# A nanobody against a bacterial cytotoxin

The target is a bacterial cytotoxin, possibly a single domain of it. All structures and binding outcomes described here are computed predictions, not measurements.

Target sequence: MQVRDRVKKTLRLLADNPHHPSLRMKKMEGTADIWEVWVSMDMRITFQIRSDVLVLRKVGKHDILKNP

Starting nanobody (VHH): QVQLQESGGGLVQAGGSLTLSCAVSGLTSIIKTTGWFRQAPGKEREFVAAIDTGSGSTYYTDSVKGRFTISRDNAKNTVFLQMNSLKPEDTAVYYCAATRFVLGDVPGNDSVYLYWGQGTQVTVSS

Backbone model:
């Protein structure tokens, strides 16, 4: 499965069911309300939650977690 | 469900102008960002422009800055791309795309756009 397709599947799931356990959604310590979810073993999405809106920040390999 | 329909493509001479429209229908209240991508024959699809439907913030790829303007008519759920000073290298199929996310540093990443139109051809002759 291409990385692009996995990212899209993850985002659809995040939009529809953010509590789905495969997302492994977690708030990142030491940040101003930045959250992460898992796309795959090595791919992550970071975002902020503002009111009822998700603000996507970064999509990429787990190195993005150094500067989420 | 969200549906996107592009219109306004065509053939234009270099230096000319076109306005593309993207009509967004269905469950439009969930859409937070709408944008335009383009794909020339044999090339990868590339980002052109995007607009945040709430704040109105706009984003452009460097090659179109100053020539293209993205805008939105909130009352009609329609996003426009005004293309001025067109060049032969702007020739492509133009796709409207939308997502239910506000896009911070990633408006050019096509993987974050969940809904896509069928595309409209723009051909710029020299």
């Amino acid at each position: 499965m291409q990385v692009r397709d996995r990212v899209k599947k993850t985002l659809r799931l995040l939009a529809d069911n953010p509590h789905h356990p495969s997302l492994r959604m977690k708030k990142m310590e030491g940040t101003a309300d930045i959250w992460e979810v898992w796309v795959s073993m090595d791919m992550r999405i970071t975002f902020q939650i503002r009111s009822d809106v998700l603000v996507l920040r970064k999509v990429g390999k787990h190195d993005i977690l150094k500067n989420p | 469900q969200v549906q996107l329909q592009e219109s306004g493509g065509g053939l234009v001479q270099a230096g000319g102008s076109l306005t593309l429209s993207c009509a967004v229908s269905g469950l439009t209240s969930i859409i937070k960002t709408t944008g335009w991508f383009r794909q020339a024959p044999g090339k990868e699809r590339e980002f052109v422009a995007a607009i945040d439907t709430g704040s109105g913030s706009t984003y452009y790829t460097d090659s179109v800055k100053g020539r293209f303007t993205i805008s939105r008519d909130n009352a009609k759920n329609t996003v426009f791309l005004q293309m001025n000073s067109l060049k032969p290298e702007d020739t492509a199929v133009y796709y409207c795309a939308a997502t239910r996310f506000v896009l911070g540093d990633v408006p050019g990443n096509d993987s974050v756009y969940l809904y896509w139109g069928q595309g409209t051809q723009v051909t710029v002759s020299s």

Residues are numbered sequentially along each chain, without an antibody numbering scheme.

The starting design binds mainly through its CDR3 loop, at a site where a target helix (Arg4 to Ala15) lies beside a strand (Val53 to Val59). The binder's Val102 and Gly104 form backbone hydrogen bonds with the strand, while Phe101, Leu103 and Val112 cover hydrophobic target residues, notably Leu11 and Leu56. Along the helix, the binder's Ser111 meets Arg4 and Val7, Leu114 meets Arg12, and Arg100 forms a salt bridge with Asp16 just beyond it. Outside CDR3, Lys32 touches the target's Val53, and the framework's Arg45 lies near the like-charged target residues Arg4 and Lys8.

Each variant is built on the best design so far, called the template, and compared with it. Mutated residues always belong to the binder.

## Tyr113 to Met

The Tyr113 to Met variant shows poorer predicted binding. Both side chains only graze the target's Lys8, so the contacts do not explain the loss. The template keeps its tyrosine.

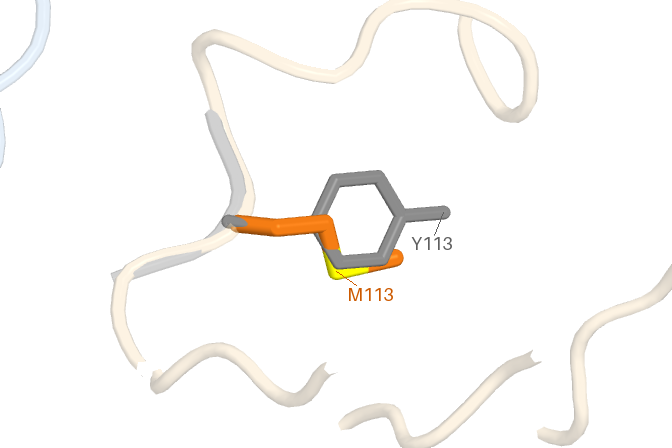
Tyr113 to Met, with the old side chain gray and the new one orange; target residues, blue in the close-ups, are too distant to be drawn here. Dashes in these pictures mark polar contacts in a single prediction; the description keeps to bonds found in a majority of the models.

## Arg100 to Met, Phe101 to Val, Tyr113 to Gln

Modeling suggests that, with Arg100 to Met, Phe101 to Val and Tyr113 to Gln, the binder loses much of its affinity. It can no longer be placed reliably. Methionine cannot form the salt bridge to the target's Asp16, and valine has less reach than the ring that spans the target's Leu11, Ala15, Leu54 and Leu56. The three effects cannot be separated.

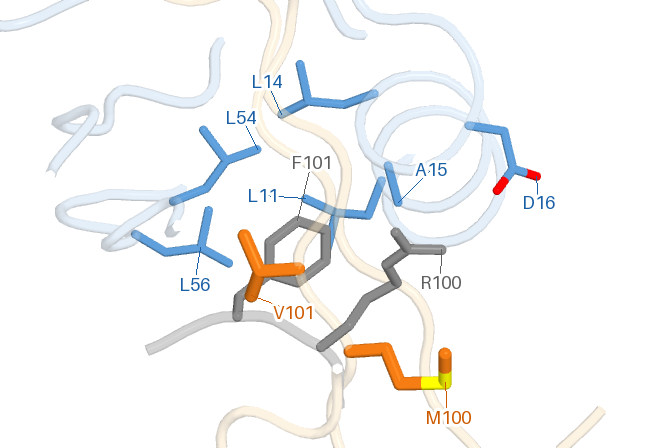
Phe101 to Val and Arg100 to Met, laid onto the template's pose, with target Leu11, Ala15, Asp16, Leu54 and Leu56.

## Leu114 to Arg

Against the template, the Leu114 to Arg variant is predicted to bind more weakly. Leucine rests against the target's Arg12, with a backbone hydrogen bond to it. Arginine keeps the contact but loses that bond, and the binder's Arg100 loses its salt bridge. Repulsion between the two adjacent arginines, one on each protein, is a likely cause.

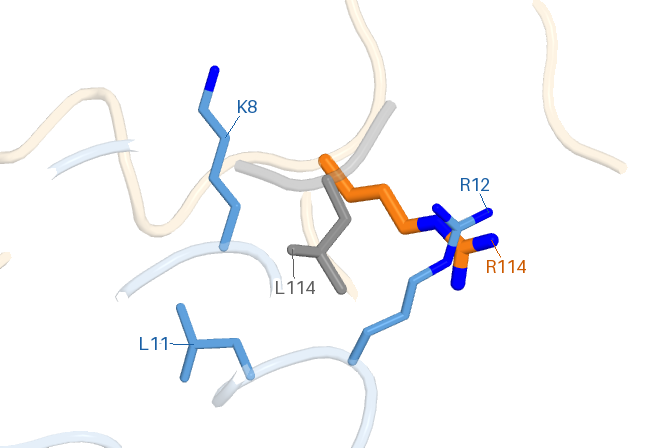
Leu114 to Arg, with target Lys8, Leu11 and Arg12.

## Val112 to Leu

The Val112 to Leu variant shows poorer computed binding. Leucine retains the contacts with the target's Leu11 and Leu56 and adds Val59, while the binder's Leu114 now reaches Leu11. However, Gly104 loses its backbone bond to the target's Leu56, and Val106 leaves the target's Lys58. The larger side chain appears to buy hydrophobic contact by prying the loop off the strand.

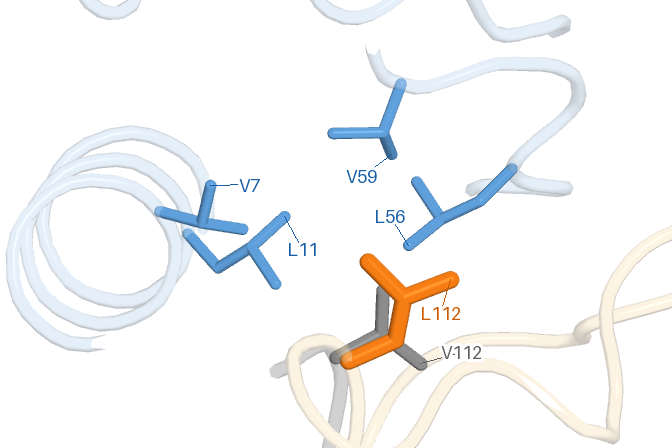
Val112 to Leu, with target Val7, Leu11, Leu56 and Val59.

## Arg100 to Tyr, Val102 to Ile, Ser111 to Glu

With Arg100 to Tyr, Val102 to Ile and Ser111 to Glu, modeling suggests that the binder loses affinity. Tyrosine stays on the target's Ala15 but gives up the salt bridge to Asp16. Isoleucine reproduces valine's contacts and backbone bonds. Glutamate touches the target's Arg4 without forming a salt bridge and loses Val7. The binder's Leu114 gains contact with the target's Leu11, but no single mutation can be blamed for the net loss.

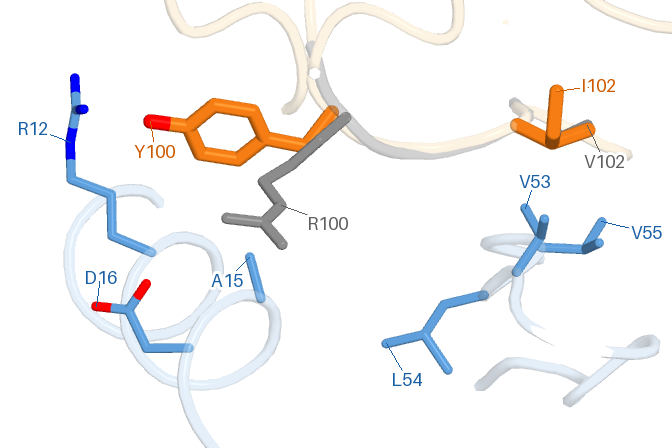
Val102 to Ile and Arg100 to Tyr, with target Ala15, Asp16 and Val53 to Val55.

## Phe101 to Met, Ser111 to Trp, Val112 to Ile

The variant combining Phe101 to Met, Ser111 to Trp and Val112 to Ile is predicted to bind far more weakly than the template. No dependable placement emerges. All three original residues touch the target's helix, and the mutations remove one ring, add a bulky one and enlarge the valine. Hydrophobic character alone evidently does not ensure a fit.

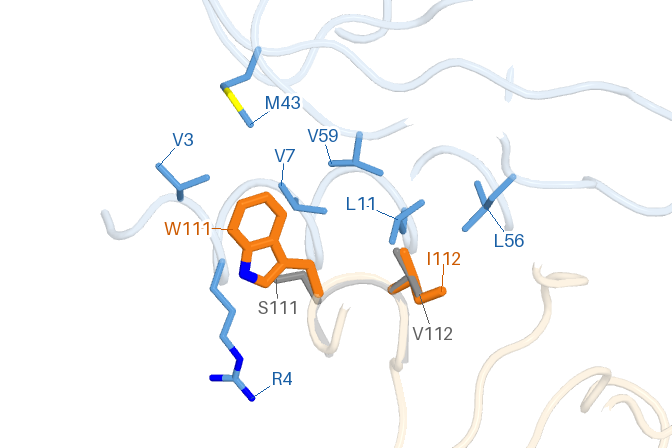
Ser111 to Trp and Val112 to Ile, with target Arg4, Val7, Leu11, Leu56 and Val59.

## Phe101 to Ile, Leu103 to Phe

The Phe101 to Ile, Leu103 to Phe variant shows poorer predicted binding, and its position on the target is uncertain. Both original residues contact the target's Leu56. Moving the aromatic ring two positions along preserves the overall chemistry but probably spoils the match in shape.

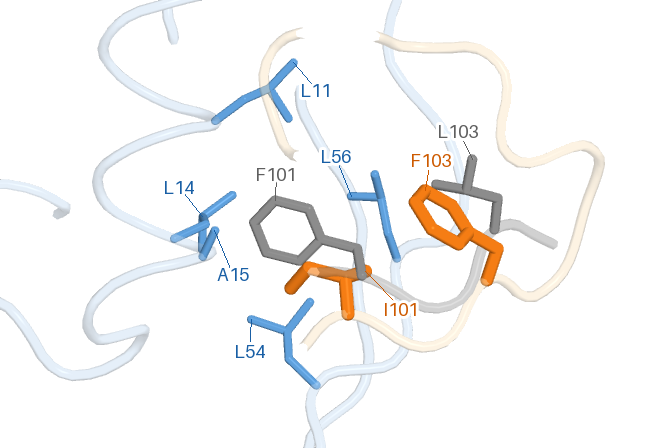
Phe101 to Ile and Leu103 to Phe, with target Leu11, Leu14, Ala15, Leu54 and Leu56.

## Val102 to Pro

Modeling suggests that, upon mutation of Val102 to Pro, the binder loses a great deal of affinity. No trustworthy complex is found. Valine lies against the target's Val53 and Val55 and pairs its backbone with Leu54 and Leu56. Proline has no amide hydrogen to donate, so it probably breaks this pairing.

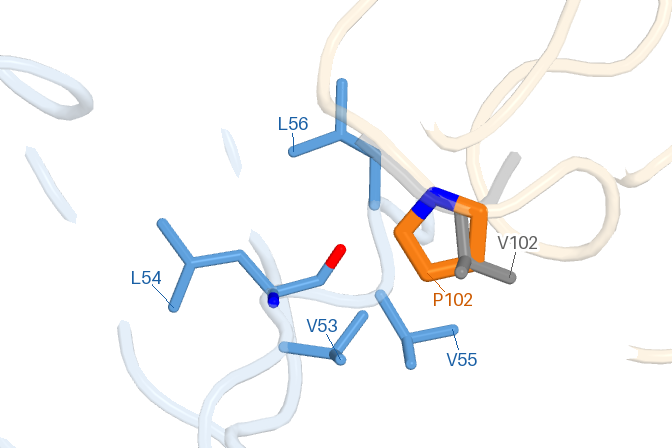
Val102 to Pro, laid onto the template's pose, with target Val53 to Leu56.

## Leu114 to Lys

Compared with the template, the Leu114 to Lys variant is expected to bind far more weakly. Its placement is too uncertain for contacts to be read. As with arginine here, a positive charge replaces a neutral partner of the target's Arg12, which again suggests repulsion.

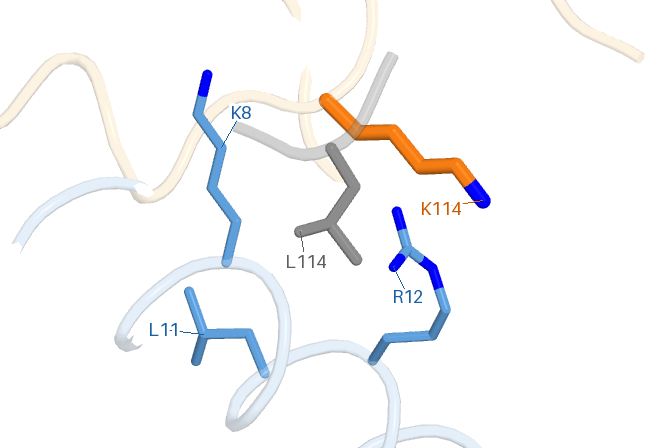
Leu114 to Lys, with target Lys8, Leu11 and Arg12.

## Lys32 to Pro, Asn109 to Pro

The Lys32 to Pro, Asn109 to Pro variant shows much poorer predicted binding and no settled binding mode. The lysine touches the target's Val53, and the asparagine only brushes Val59. With so little direct contact at stake, the prolines may act by distorting CDR1, CDR3 or both.

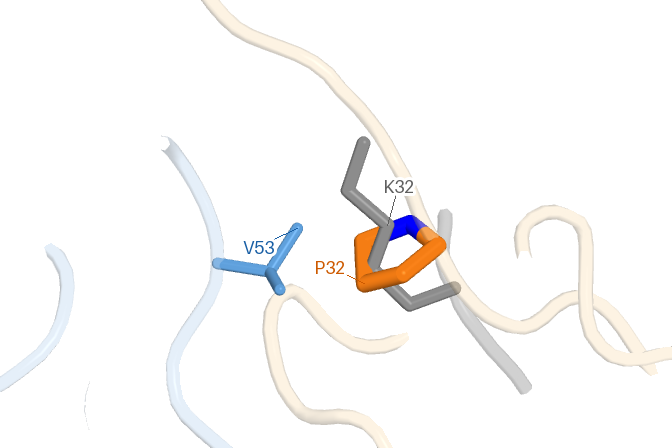
Lys32 to Pro, with target Val53.

## Leu103 to Phe, Asn109 to Lys, Leu114 to Ala

With Leu103 to Phe, Asn109 to Lys and Leu114 to Ala, the modeled binder loses affinity. Its placement is again doubtful. Phenylalanine may crowd the target's Leu56, lysine adds positive charge near a basic surface, and alanine offers little to Arg12. Any of these could contribute, and the starting design remains the template.

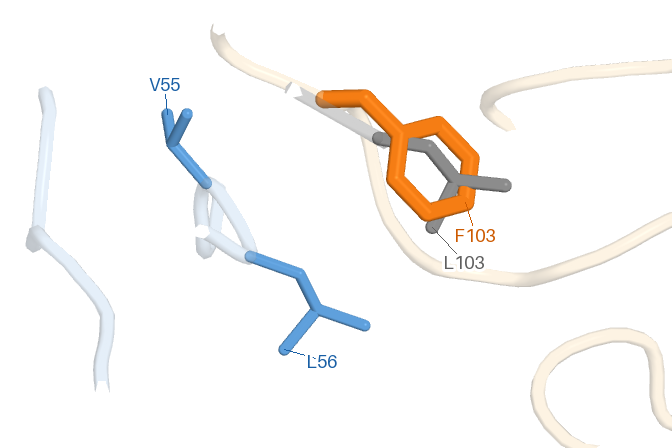
Leu103 to Phe, with target Val55 and Leu56.

## Gly104 to Val, Ser111 to Glu

Set against the template, the Gly104 to Val, Ser111 to Glu variant is predicted to bind more tightly. Valine keeps the backbone bond to the target's Leu56 and adds contact with Arg57. Its neighbor Asp105 gains a backbone bond to the target's Arg57 and touches Lys58, extending the strand pairing. Glutamate retains serine's contacts with the target's Arg4 and Val7 and forms a salt bridge with Arg4.

Valine suits strand geometry, and an acid suits this basic helix. Yet the same glutamate made no salt bridge in an earlier, weaker variant, so the credit belongs to the pair. Both mutations enter the template.

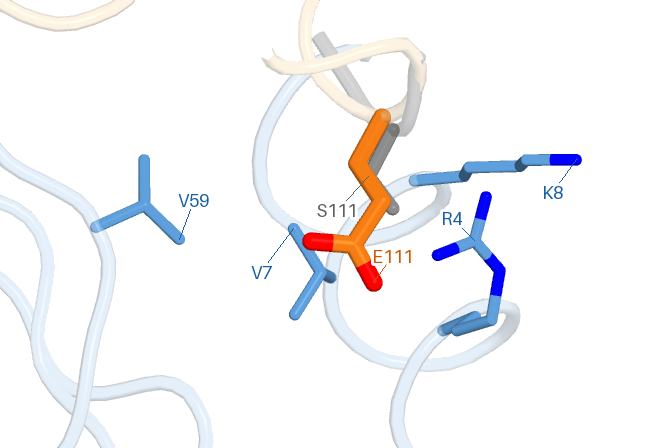
Ser111 to Glu, with target Arg4, Val7, Lys8 and Val59.

## Phe101 to Asn, Tyr115 to Thr

The Phe101 to Asn, Tyr115 to Thr variant shows much poorer computed binding and cannot be positioned with confidence. Tyr115 has no stable target contact, whereas Phe101 sits among hydrophobic residues of both helix and strand. A small polar amide in that site is the likelier cause, though it is not tested alone.

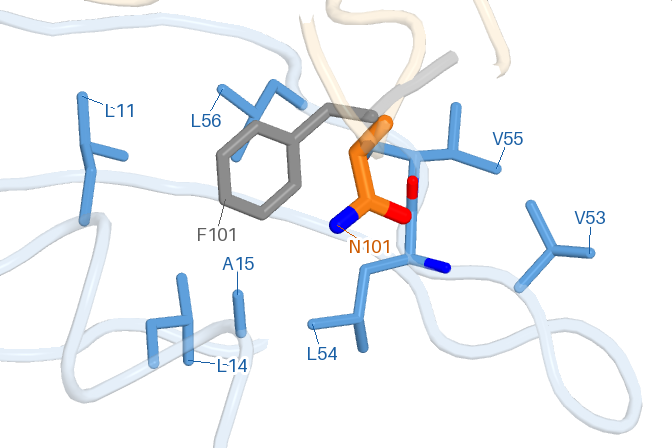
Phe101 to Asn, laid onto the template's pose, with target Leu11, Leu14, Ala15, Leu54 and Leu56.

## Asn109 to Leu

Modeling suggests that, upon mutation of Asn109 to Leu, the binder gains affinity. Asparagine only skims the target's Val59, while leucine settles against it, plausibly burying more nonpolar surface. Elsewhere, Val104 gains contact with the target's Leu56, Arg100 hydrogen-bonds to the target backbone at Ala15 and Asp52, and Arg45 is no longer close to the target's Arg4. Leu109 is carried forward.

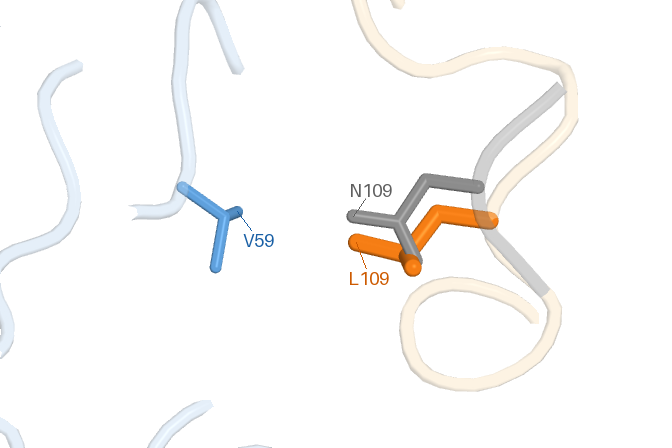
Asn109 to Leu, with target Val59.

## Glu111 to Tyr

Relative to the template, the Glu111 to Tyr variant is predicted to bind more weakly. Tyrosine keeps the contacts with the target's Arg4, Val7 and Lys8 and reaches Val59, but the salt bridge to Arg4 disappears. The binder's Leu109 loses Val59, and Arg100 loses its bond to the target's Asp52. The ring seems to give up a charge pair only to compete for a surface already covered.

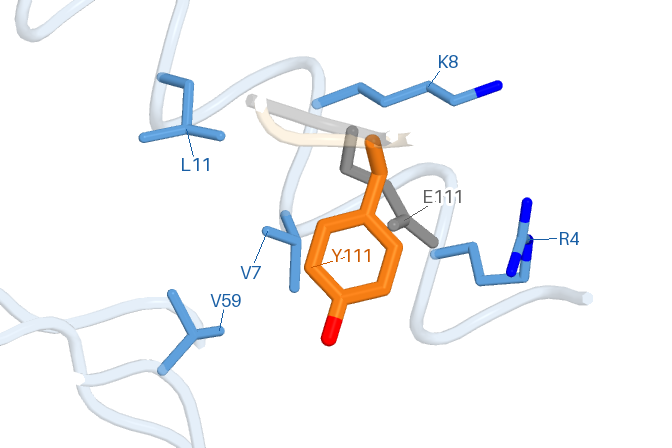
Glu111 to Tyr, with target Arg4, Val7, Lys8, Leu11 and Val59.

## Ser55 to Asp

The Ser55 to Asp variant shows essentially unchanged predicted binding. This CDR2 position makes no lasting target contact with either residue, so the added charge appears to have no partner. The template keeps serine.

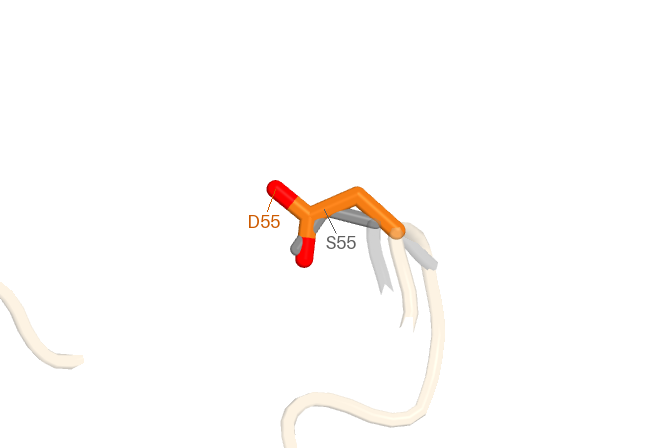
Ser55 to Asp, with no target residue near enough to be drawn.

## Val102 to Pro, Leu109 to Ser

With Val102 to Pro and Leu109 to Ser, modeling suggests that the binder loses much of its affinity. Proline still touches the target's Val53 and Val55 and bonds to Leu56, but the backbone bond to Leu54 is gone, as its missing amide hydrogen would imply. Serine lets go of the target's Val59. The binder shifts, Arg100 loses both bonds to the target backbone, and Phe101 loses a contact with the target's Leu14.

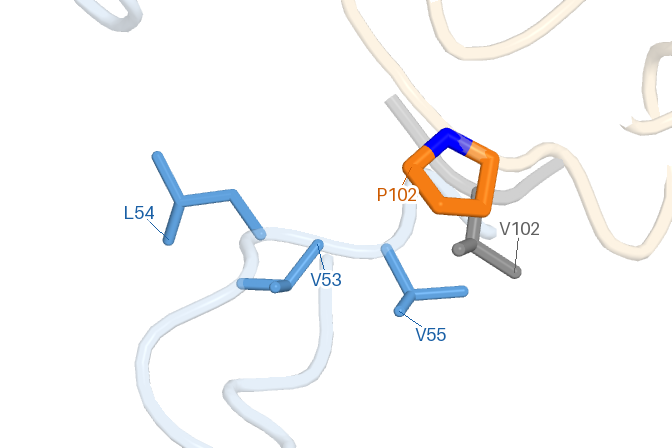
Val102 to Pro, with target Val53, Leu54 and Val55.

## Arg100 to Val, Val102 to Arg, Asp110 to Ser

The variant with Arg100 to Val, Val102 to Arg and Asp110 to Ser is predicted to bind more tightly than the template. Val100 gives up the bonds to the target's Ala15 and Asp52 and only grazes Ala15 and Val53. Arg102 preserves valine's contacts and both backbone bonds. Ser110 loses the salt bridge that aspartate makes with the target's Arg4 in the template.

These contacts do not explain the gain, although they show that arginine at 100 is dispensable in this setting. All three mutations pass into the template.

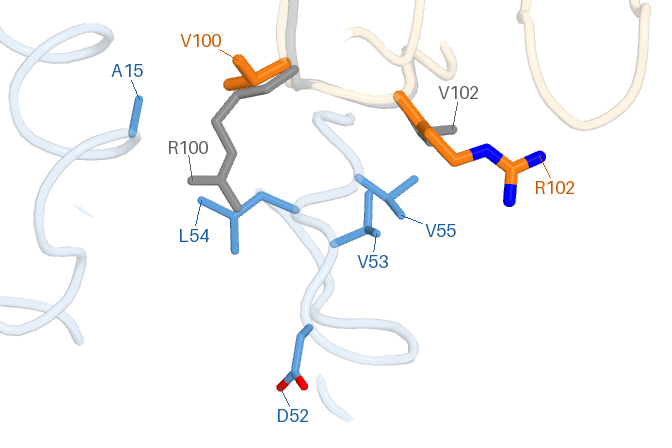
Val102 to Arg and Arg100 to Val, with target Ala15 and Asp52 to Val55.

## Arg102 to Pro, Leu103 to Ile

The Arg102 to Pro, Leu103 to Ile variant shows much poorer predicted binding. Isoleucine keeps leucine's contact with the target's Leu56, but proline again forfeits the backbone bond to Leu54. The binder's Asp105 also loses its bond to Arg57, Lys32 leaves Val53, and Glu111 leaves Lys8. Given its effect alone, proline is the probable cause.

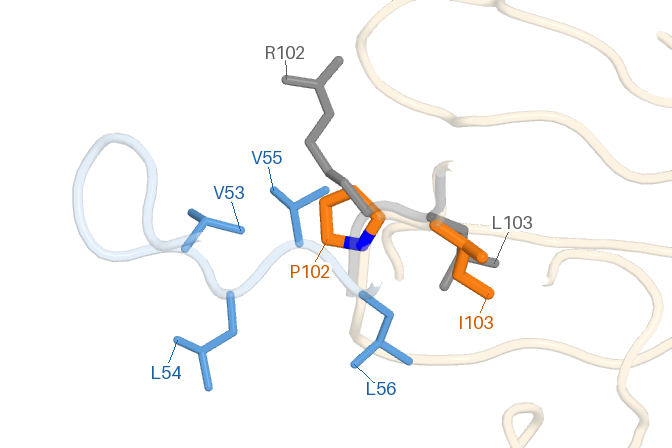
Arg102 to Pro and Leu103 to Ile, with target Val53 to Leu56.

## The resulting design

The best design overall carries Arg100 to Val, Val102 to Arg, Gly104 to Val, Asn109 to Leu, Asp110 to Ser and Ser111 to Glu. It is predicted to bind far better than the starting design, through a confidently modeled interface in which the framework's Glu44 joins Glu111 in pairing with the target's Arg4.

Final sequence: QVQLQESGGGLVQAGGSLTLSCAVSGLTSIIKTTGWFRQAPGKEREFVAAIDTGSGSTYYTDSVKGRFTISRDNAKNTVFLQMNSLKPEDTAVYYCAATVFRLVDVPGLSEVYLYWGQGTQVTVSS

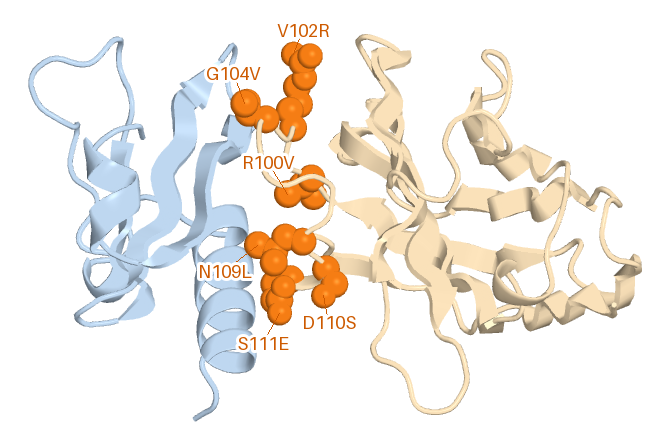
The final complex, with the target pale blue, the binder pale orange and side chains that differ from the start as orange spheres.

## What this target asks of a binder

The predictions favor a CDR3 that pairs with the target's strand, through backbone bonds from binder positions 102, 104 and 105 to Leu54, Leu56 and Arg57. Position 102 keeps its bonds as valine, isoleucine or arginine, but every variant with proline there fares far worse.

They also favor closely fitted hydrophobic side chains: Phe101, Leu103 and Val112 over the target's Leu11 and Leu56, Val104 against Arg57, and Leu109 on Val59. Every variant lacking Phe101 falls behind, although each carries other mutations too. Extra bulk at 112 is unfavorable, apparently because it disturbs the strand pairing.

Along the basic helix, the predictions prefer glutamate to tyrosine at binder position 111, facing the target's Arg4, and neutral leucine at 114, facing Arg12. Tyr113 is worth keeping despite its slight contact. The clearest things to avoid are a positive charge at 114, proline at 102, and larger side chains that gain contacts by displacing existing ones.